# A nanobody against a cassava HMA domain

The target is an HMA (heavy-metal-associated) domain-containing protein from cassava, Manihot esculenta. The site spans a helix, the following loop and neighboring strands. All structures and outcomes here are a model's predictions, plausible but unverified by experiment.

Target sequence: MTKKKMVIKVFMNGNSKTRSKALQIAVTTNGVQSAALGEKDKDQLEVVGEGVDAVKLIASLRKKLAKWPCLTYILPKTQVHAELLNMKDVEEKK

Starting nanobody: EVQLLESGGGLVQPGGSLRLSCAASGRTSNIYIMAWFRQAPGKERELVSEIFYDGSTDYADSVKGRFTISRDNSKNTLYLQMNSLKPEDTAVYYCNAIQSRDDWWYAYWGQGTLVTVSS

A model of the two together, with the target as the first chain:
């Protein structure tokens, strides 16, 4: 199987706990091996893994972050913005 | 790498109690989150409870008031005390640890321990 890197734009409103929750959601998704925030844009997630269902990952981010009060103060079921920006193959170095 | 080994699963009647343990070994520095997940047959794996390095905890609504997560940092061991068990709690329970290295997060999983709650 080929290791892939995905870059996902997630609107997190500058909230550090939301960023941590997004990282947790990503890294515990089936097939994901590691995740980090974007170096320049902390509203981006970098996700590395093998056999990752990108559609399910984005759906999980939207669903689980929608309960987070920073974006849905008065609209608890408003879908959080999350979209796949890029996906490419990565050679494993270790 | 981090290795996780669960124990404490078994068969118990409804209303009973079990205590799960998860021993962490290997390169255990910078573990920020430890958690219990569970997976029932035919269902997706779900978060049961988590504990952060600062001691704060969180619980799935379905287990609040019945389950208690705790951690012994001196022994690198995570616990889940499960009281008032219900048949719906039947699942394989997985220990999870999230380690940070150079701003990247990595998840580690145990092999799972089976909990069966039946009358």

Numbering is sequential along each chain, with no antibody scheme. Each round mutates the parent, the best nanobody so far.

## CDR3 and the target's strands

Round 1 puts serine in place of Ile33, which rests on target Gln24, and leucine in place of Trp104, which covers target Ser34, Ala35, Ala36, Glu46 and Val48. Here the pair lowers predicted binding. Ser33 only grazes Gln24, Leu104 finds no lasting contact, and the nanobody shifts, losing its Arg45 hydrogen bond to the target's Thr28 backbone. Lost packing surface is a likely cause.

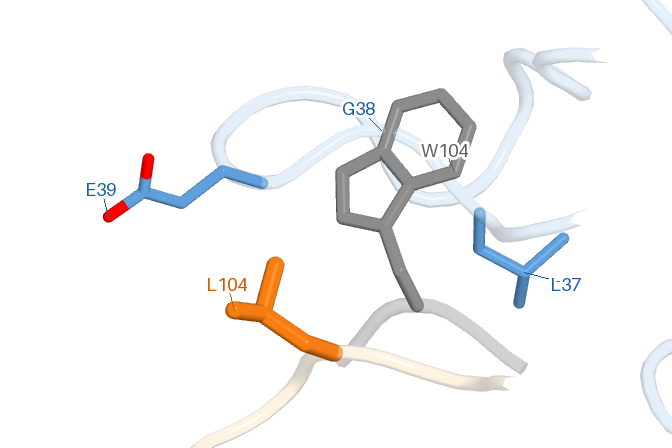
Leucine (new, orange) in place of Trp104 (old, gray), with the parent overlaid on the new pose near target Leu37, Gly38 and Glu39 (blue). In every panel, a dashed line is a polar contact in that particular model; only those that persist from model to model count as bonds in the text.

Round 2 tries tyrosine in place of Trp104, over the strands, and serine in place of Ala107, against target Val27. Applied to the parent, these mutations are predicted to disfavor binding. Ser107 keeps its contact, but Tyr104 retains only Ala36, suggesting that one ring cannot span this patch.

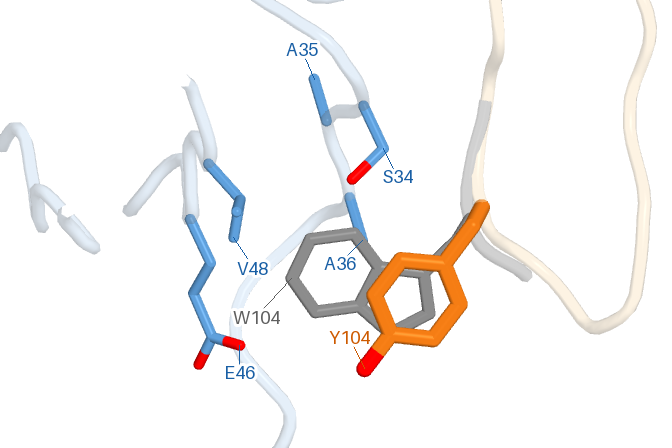
Tyrosine in place of Trp104, with target Ser34 to Ala36, Glu46 and Val48.

Round 3 places leucine at Asp103, which brushes target Ala35 and Ala36, and valine at Ala107, on Val27. If both go ahead, the parent is expected to be by far the better binder. The model cannot place the variant reliably; branched valine may crowd the space alanine fills.

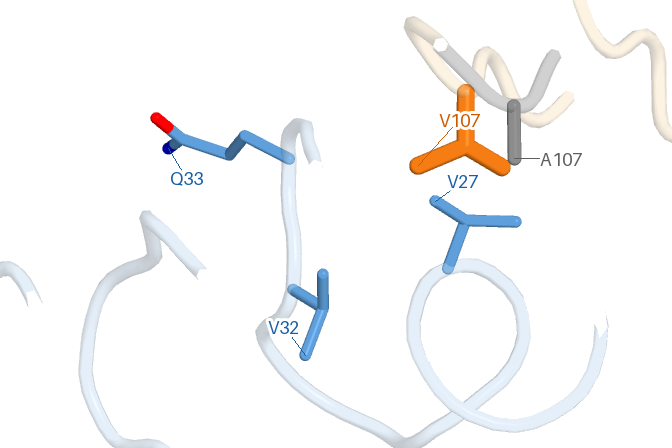
Valine in place of Ala107, with target Val27, Val32 and Gln33.

Round 4 substitutes methionine for both Asp103 and Trp104, at the edge and center of the strand patch. The computed result is a large loss relative to the parent. The binding geometry becomes uncertain, perhaps because flexible methionine cannot stand in for a flat indole.

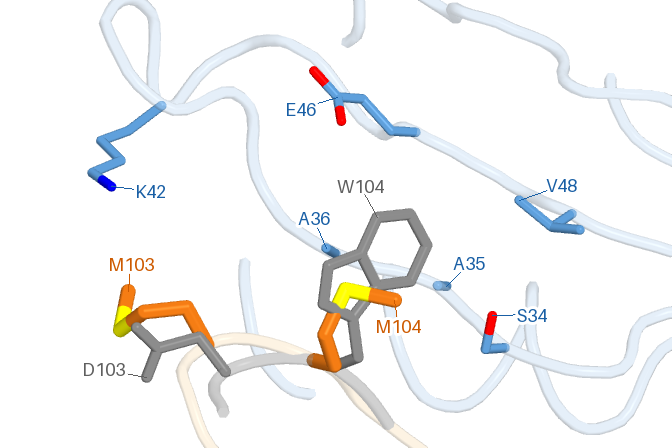
Methionines in place of Asp103 and Trp104, with target Ser34 to Ala36, Lys42, Glu46 and Val48.

## CDR2 and the interface flanks

Round 5 brings tyrosine in place of Phe52, which has no stable target contact, and glycine in place of Asp103, beside the target's two alanines. Here the mutations raise predicted binding, and the variant becomes the parent. Tyr52 lightly meets target Gln24 and Trp68, while Gly103 still skims the alanines. Glycine may ease the loop's turn or remove a charge near target Glu46, but neither mutation is tested alone.

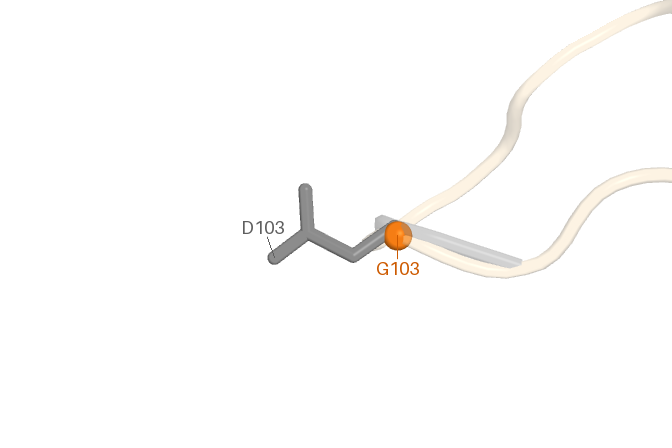
Glycine in place of Asp103, with no target residue close enough to draw.

Round 6 puts tyrosine in place of Ile98, which lies against target Gln24 and Val27, and tryptophan in place of Tyr106, on target Ser34. Applied to the parent, they strongly disfavor modelled binding. No dependable complex emerges, possibly because the larger side chains overfill the interface.

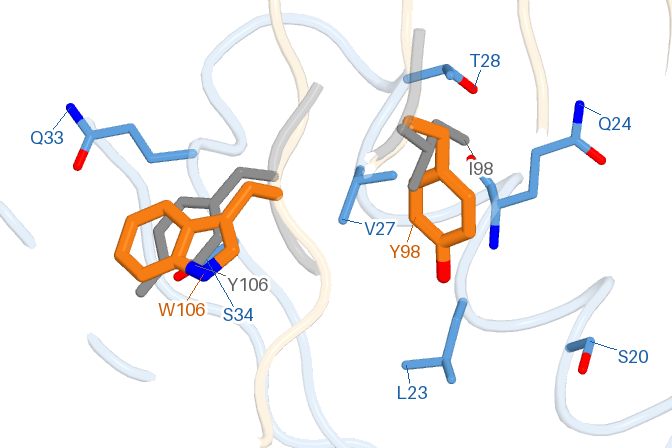
Tyrosine in place of Ile98 and tryptophan in place of Tyr106, with target Gln24, Val27 and Ser34.

Round 7 installs leucine in place of both Ile33, on target Gln24, and Tyr106, on target Ser34. With these changes, the parent is expected to remain the better binder. Leu33 preserves its contact, but Leu106 only skims target Val27, Gln33 and Ser34, which may explain the loss.

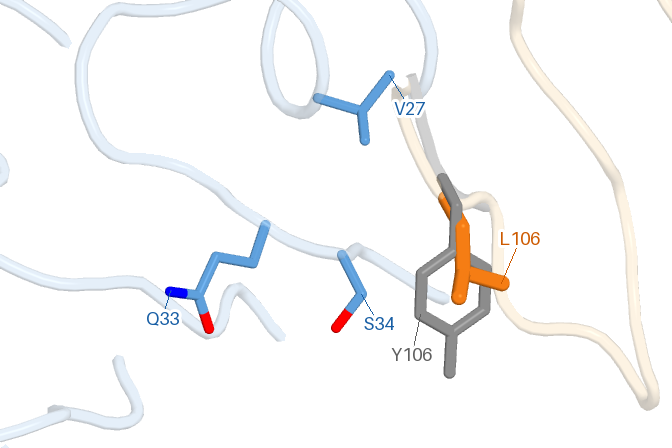
Leucine in place of Tyr106, with target Val27, Gln33 and Ser34.

Round 8 puts phenylalanine in place of both Ile33, on target Gln24, and Asn96, which grazes target Thr28. Predicted binding shows a large loss relative to the parent. The nanobody's placement is unreliable; two added rings may not fit against the helix.

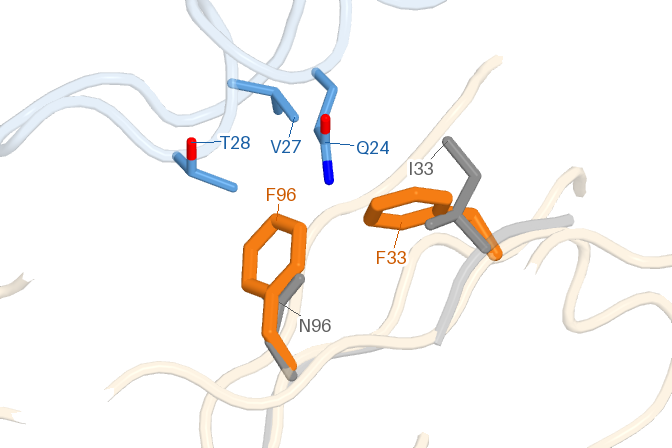
Phenylalanines in place of Ile33 and Asn96, overlaid on the parent's pose with target Gln24, Val27 and Thr28.

Round 9 tries asparagine in place of Asp58, which brushes target Trp68, and valine in place of Ser100, which has no persistent contact. Here the pair raises computed binding and is carried forward. Neither new residue holds a target contact, so the contacts leave the gain unexplained.

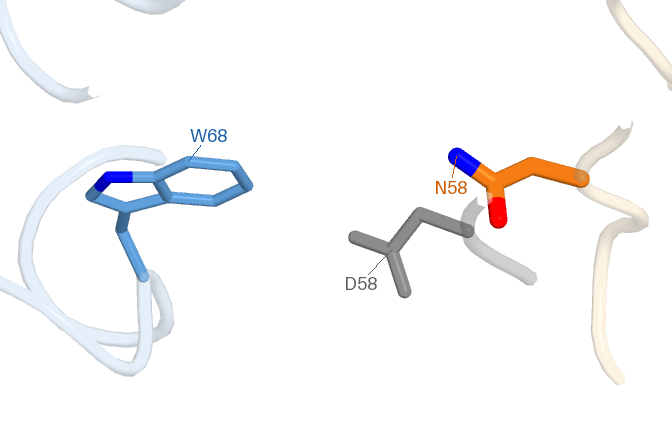
Asparagine in place of Asp58, with target Trp68.

Round 10 puts threonine in place of Ile33, on target Gln24, and arginine in place of Tyr106, on target Ser34. Applied to the parent, the pair is predicted to be roughly binding-neutral, and the parent stays. Thr33 loosens its contact, and the nanobody's Arg45 loses its bond to target Thr28. Arg106 still lies against Ser34, suggesting that a long side chain can substitute for the ring.

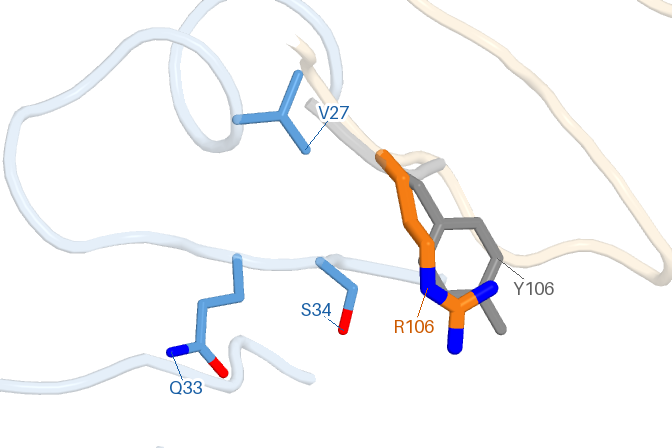
Arginine in place of Tyr106, with target Val27, Gln33 and Ser34.

## The CDR3 loop

Round 11 brings glycine in place of Trp104, over the strands, and phenylalanine in place of Ala107, which touches target Val27 and forms a backbone hydrogen bond with target Gln33. If both go ahead, the parent is expected to bind far better. The model settles on no clear arrangement, plausibly because a broad contact disappears while a tight spot is overfilled.

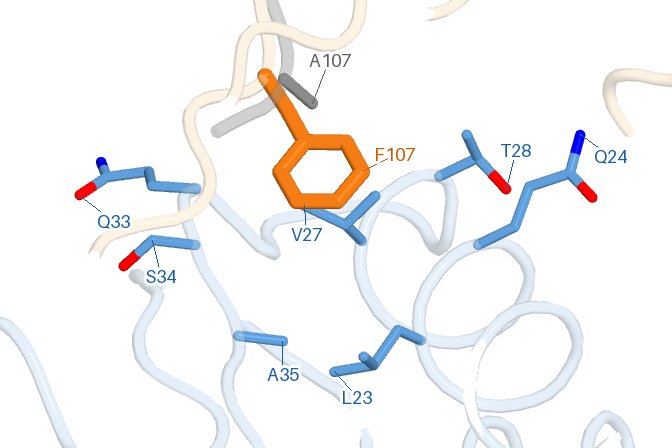
Phenylalanine in place of Ala107, overlaid on the parent's pose with target Val27, Gln33 and Ser34.

Round 12 tries valine in place of Gly103, beside target Ala35 and Ala36, and serine in place of Trp104, which covers them. The computed result is a loss relative to the parent. Both new residues merely brush the alanines, with Val103 also grazing target Leu37. Serine is probably too small for this patch.

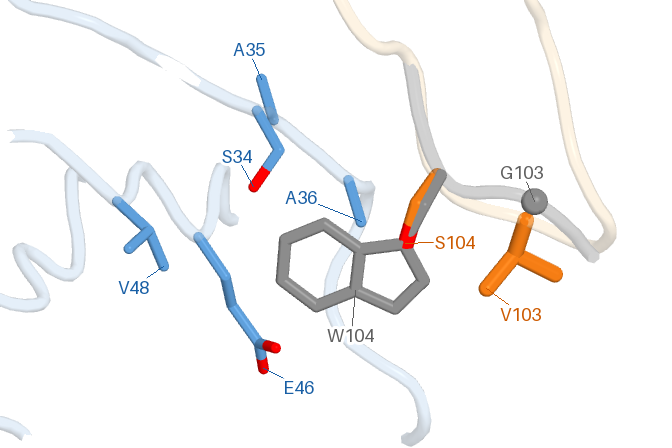
Valine in place of Gly103 and serine in place of Trp104, with target Ser34 to Ala36, Glu46 and Val48.

Round 13 puts asparagine in place of Trp104, on the strands, and histidine in place of Trp105, which lies against target Ser20, Leu23 and Gln24 and bonds backbone to backbone with Ala35. Here predicted binding falls sharply. Asn104 hardly reaches the target. His105 keeps the backbone bond and contacts Leu23 and Ala35, but loses Ser20 and Gln24. The backbone pairing apparently cannot compensate for lost aromatic surface.

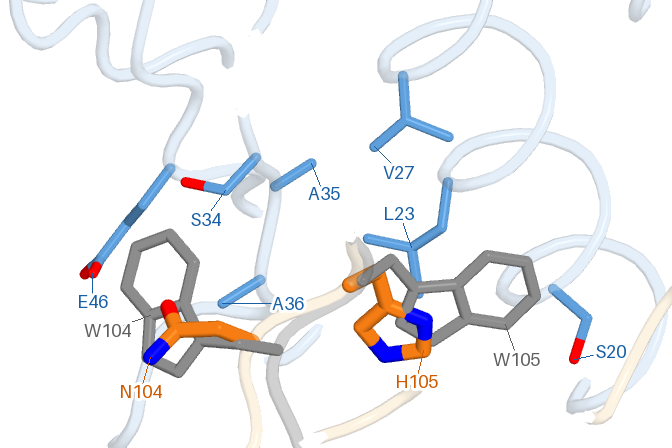
Asparagine in place of Trp104 and histidine in place of Trp105, with target Ser20, Leu23, Ala35 and Ala36.

Round 14 places valine at Ile98, on target Val27, and arginine at Gly103, beside the target alanines. Applied to the parent, they disfavor modelled binding. Yet Val98 keeps its contact, and Arg103 meets target Ala36, hydrogen-bonds to the Leu37 backbone and forms salt bridges with Glu39 and Glu46. The contacts do not explain the loss, though exposed salt bridges often repay little of their desolvation cost.

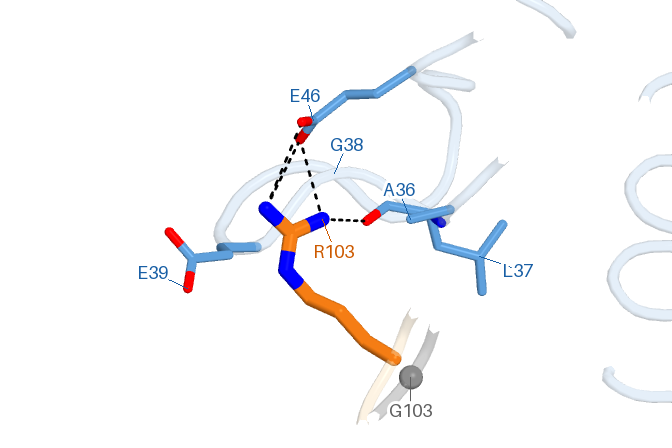
Arginine in place of Gly103, with target Ala36, Leu37, Glu39 and Glu46.

## The helix around target Gln24

Round 15 puts leucine in place of Ile33, on target Gln24, and isoleucine in place of Val100, which lacks a stable contact. With both, the parent is expected to be much the better binder. The complex is poorly defined, and the contacts offer no reason why such conservative changes cost so much.

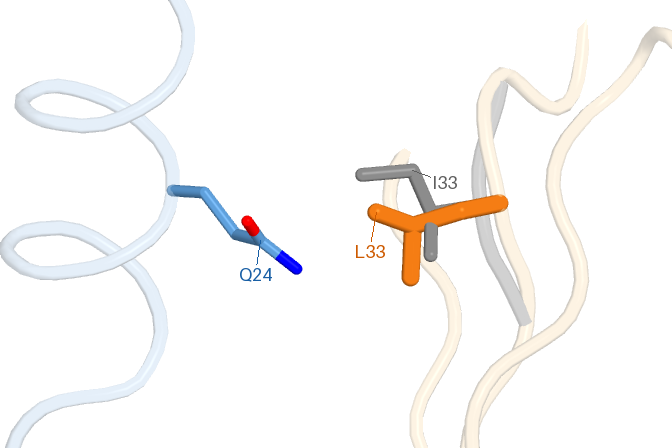
Leucine in place of Ile33, overlaid on the parent's pose with target Gln24.

Round 16 tries phenylalanine in place of Tyr52, which grazes target Gln24, and arginine in place of Trp105, against the helix. Predicted binding shows a large loss relative to the parent. No trustworthy placement results; charged arginine probably suits the surface around target Leu23 poorly.

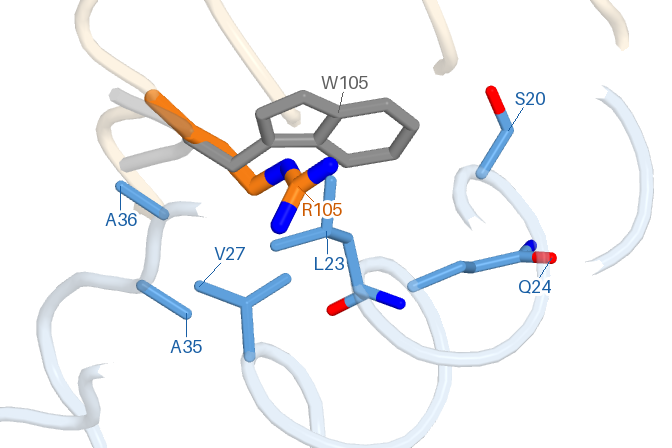
Arginine in place of Trp105, with target Ser20, Leu23, Gln24 and Ala35.

Round 17 pairs leucine in place of Ile33, on target Gln24, with glycine in place of Ser56, which has no lasting contact. Here the mutations raise predicted binding and are kept. Leu33 stays on Gln24, Gly56 remains off the target, and the nanobody's Tyr52 gains a hydrogen bond to Gln24. Glycine may let CDR2 adjust. Leu33 also appears in two losing variants, so its effect seems to depend on its partner mutation.

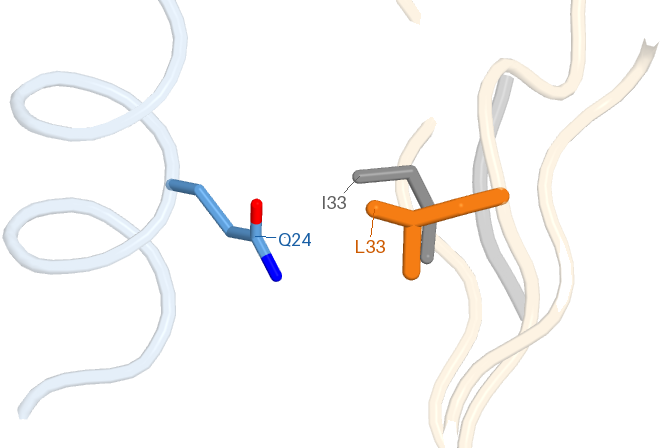
Leucine in place of Ile33, with target Gln24.

## What the target favors

The round 17 variant is the best overall, carrying Leu33, Tyr52, Gly56, Asn58, Val100 and Gly103. It is predicted to bind far better than the starting nanobody, with a confidently modelled interface.

Final nanobody: EVQLLESGGGLVQPGGSLRLSCAASGRTSNIYLMAWFRQAPGKERELVSEIYYDGGTNYADSVKGRFTISRDNSKNTLYLQMNSLKPEDTAVYYCNAIQVRDGWWYAYWGQGTLVTVSS

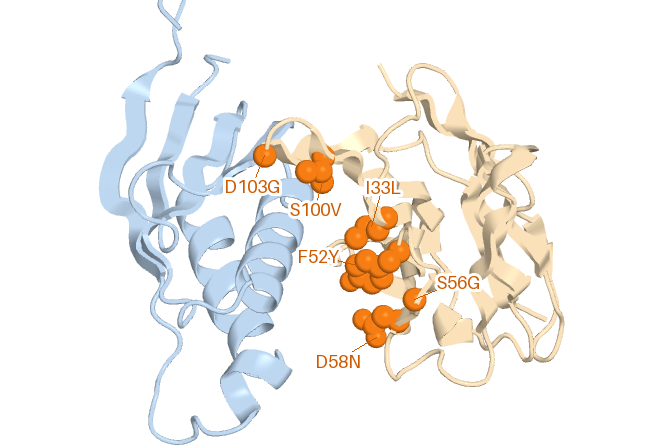
The final complex, with the target pale blue, the nanobody pale orange and side chains that differ from the start as orange spheres.

The predictions favor two CDR3 tryptophans: Trp104 across the target's strands, and Trp105 against its helix with a backbone bond to target Ala35. Target Gln24 suits aliphatic packing from the nanobody's Leu33 and Ile98, plus hydrogen bonds from Glu50 and Tyr52. Target Val27 suits Ile98 and a small residue at 107, while target Ser34 accepts tyrosine or arginine at 106. Framework Phe37 and Trp109 rest on target Thr28, and Arg45 hydrogen-bonds to Thr28 and Asn30; these three are never mutated. Glycine is favored at nanobody position 103.

Because mutations come in pairs, individual effects remain inferences. The predictions nevertheless argue against replacing either CDR3 tryptophan, adding bulk at nanobody positions 33, 96, 98 or 107, and assuming that extra salt bridges will improve binding.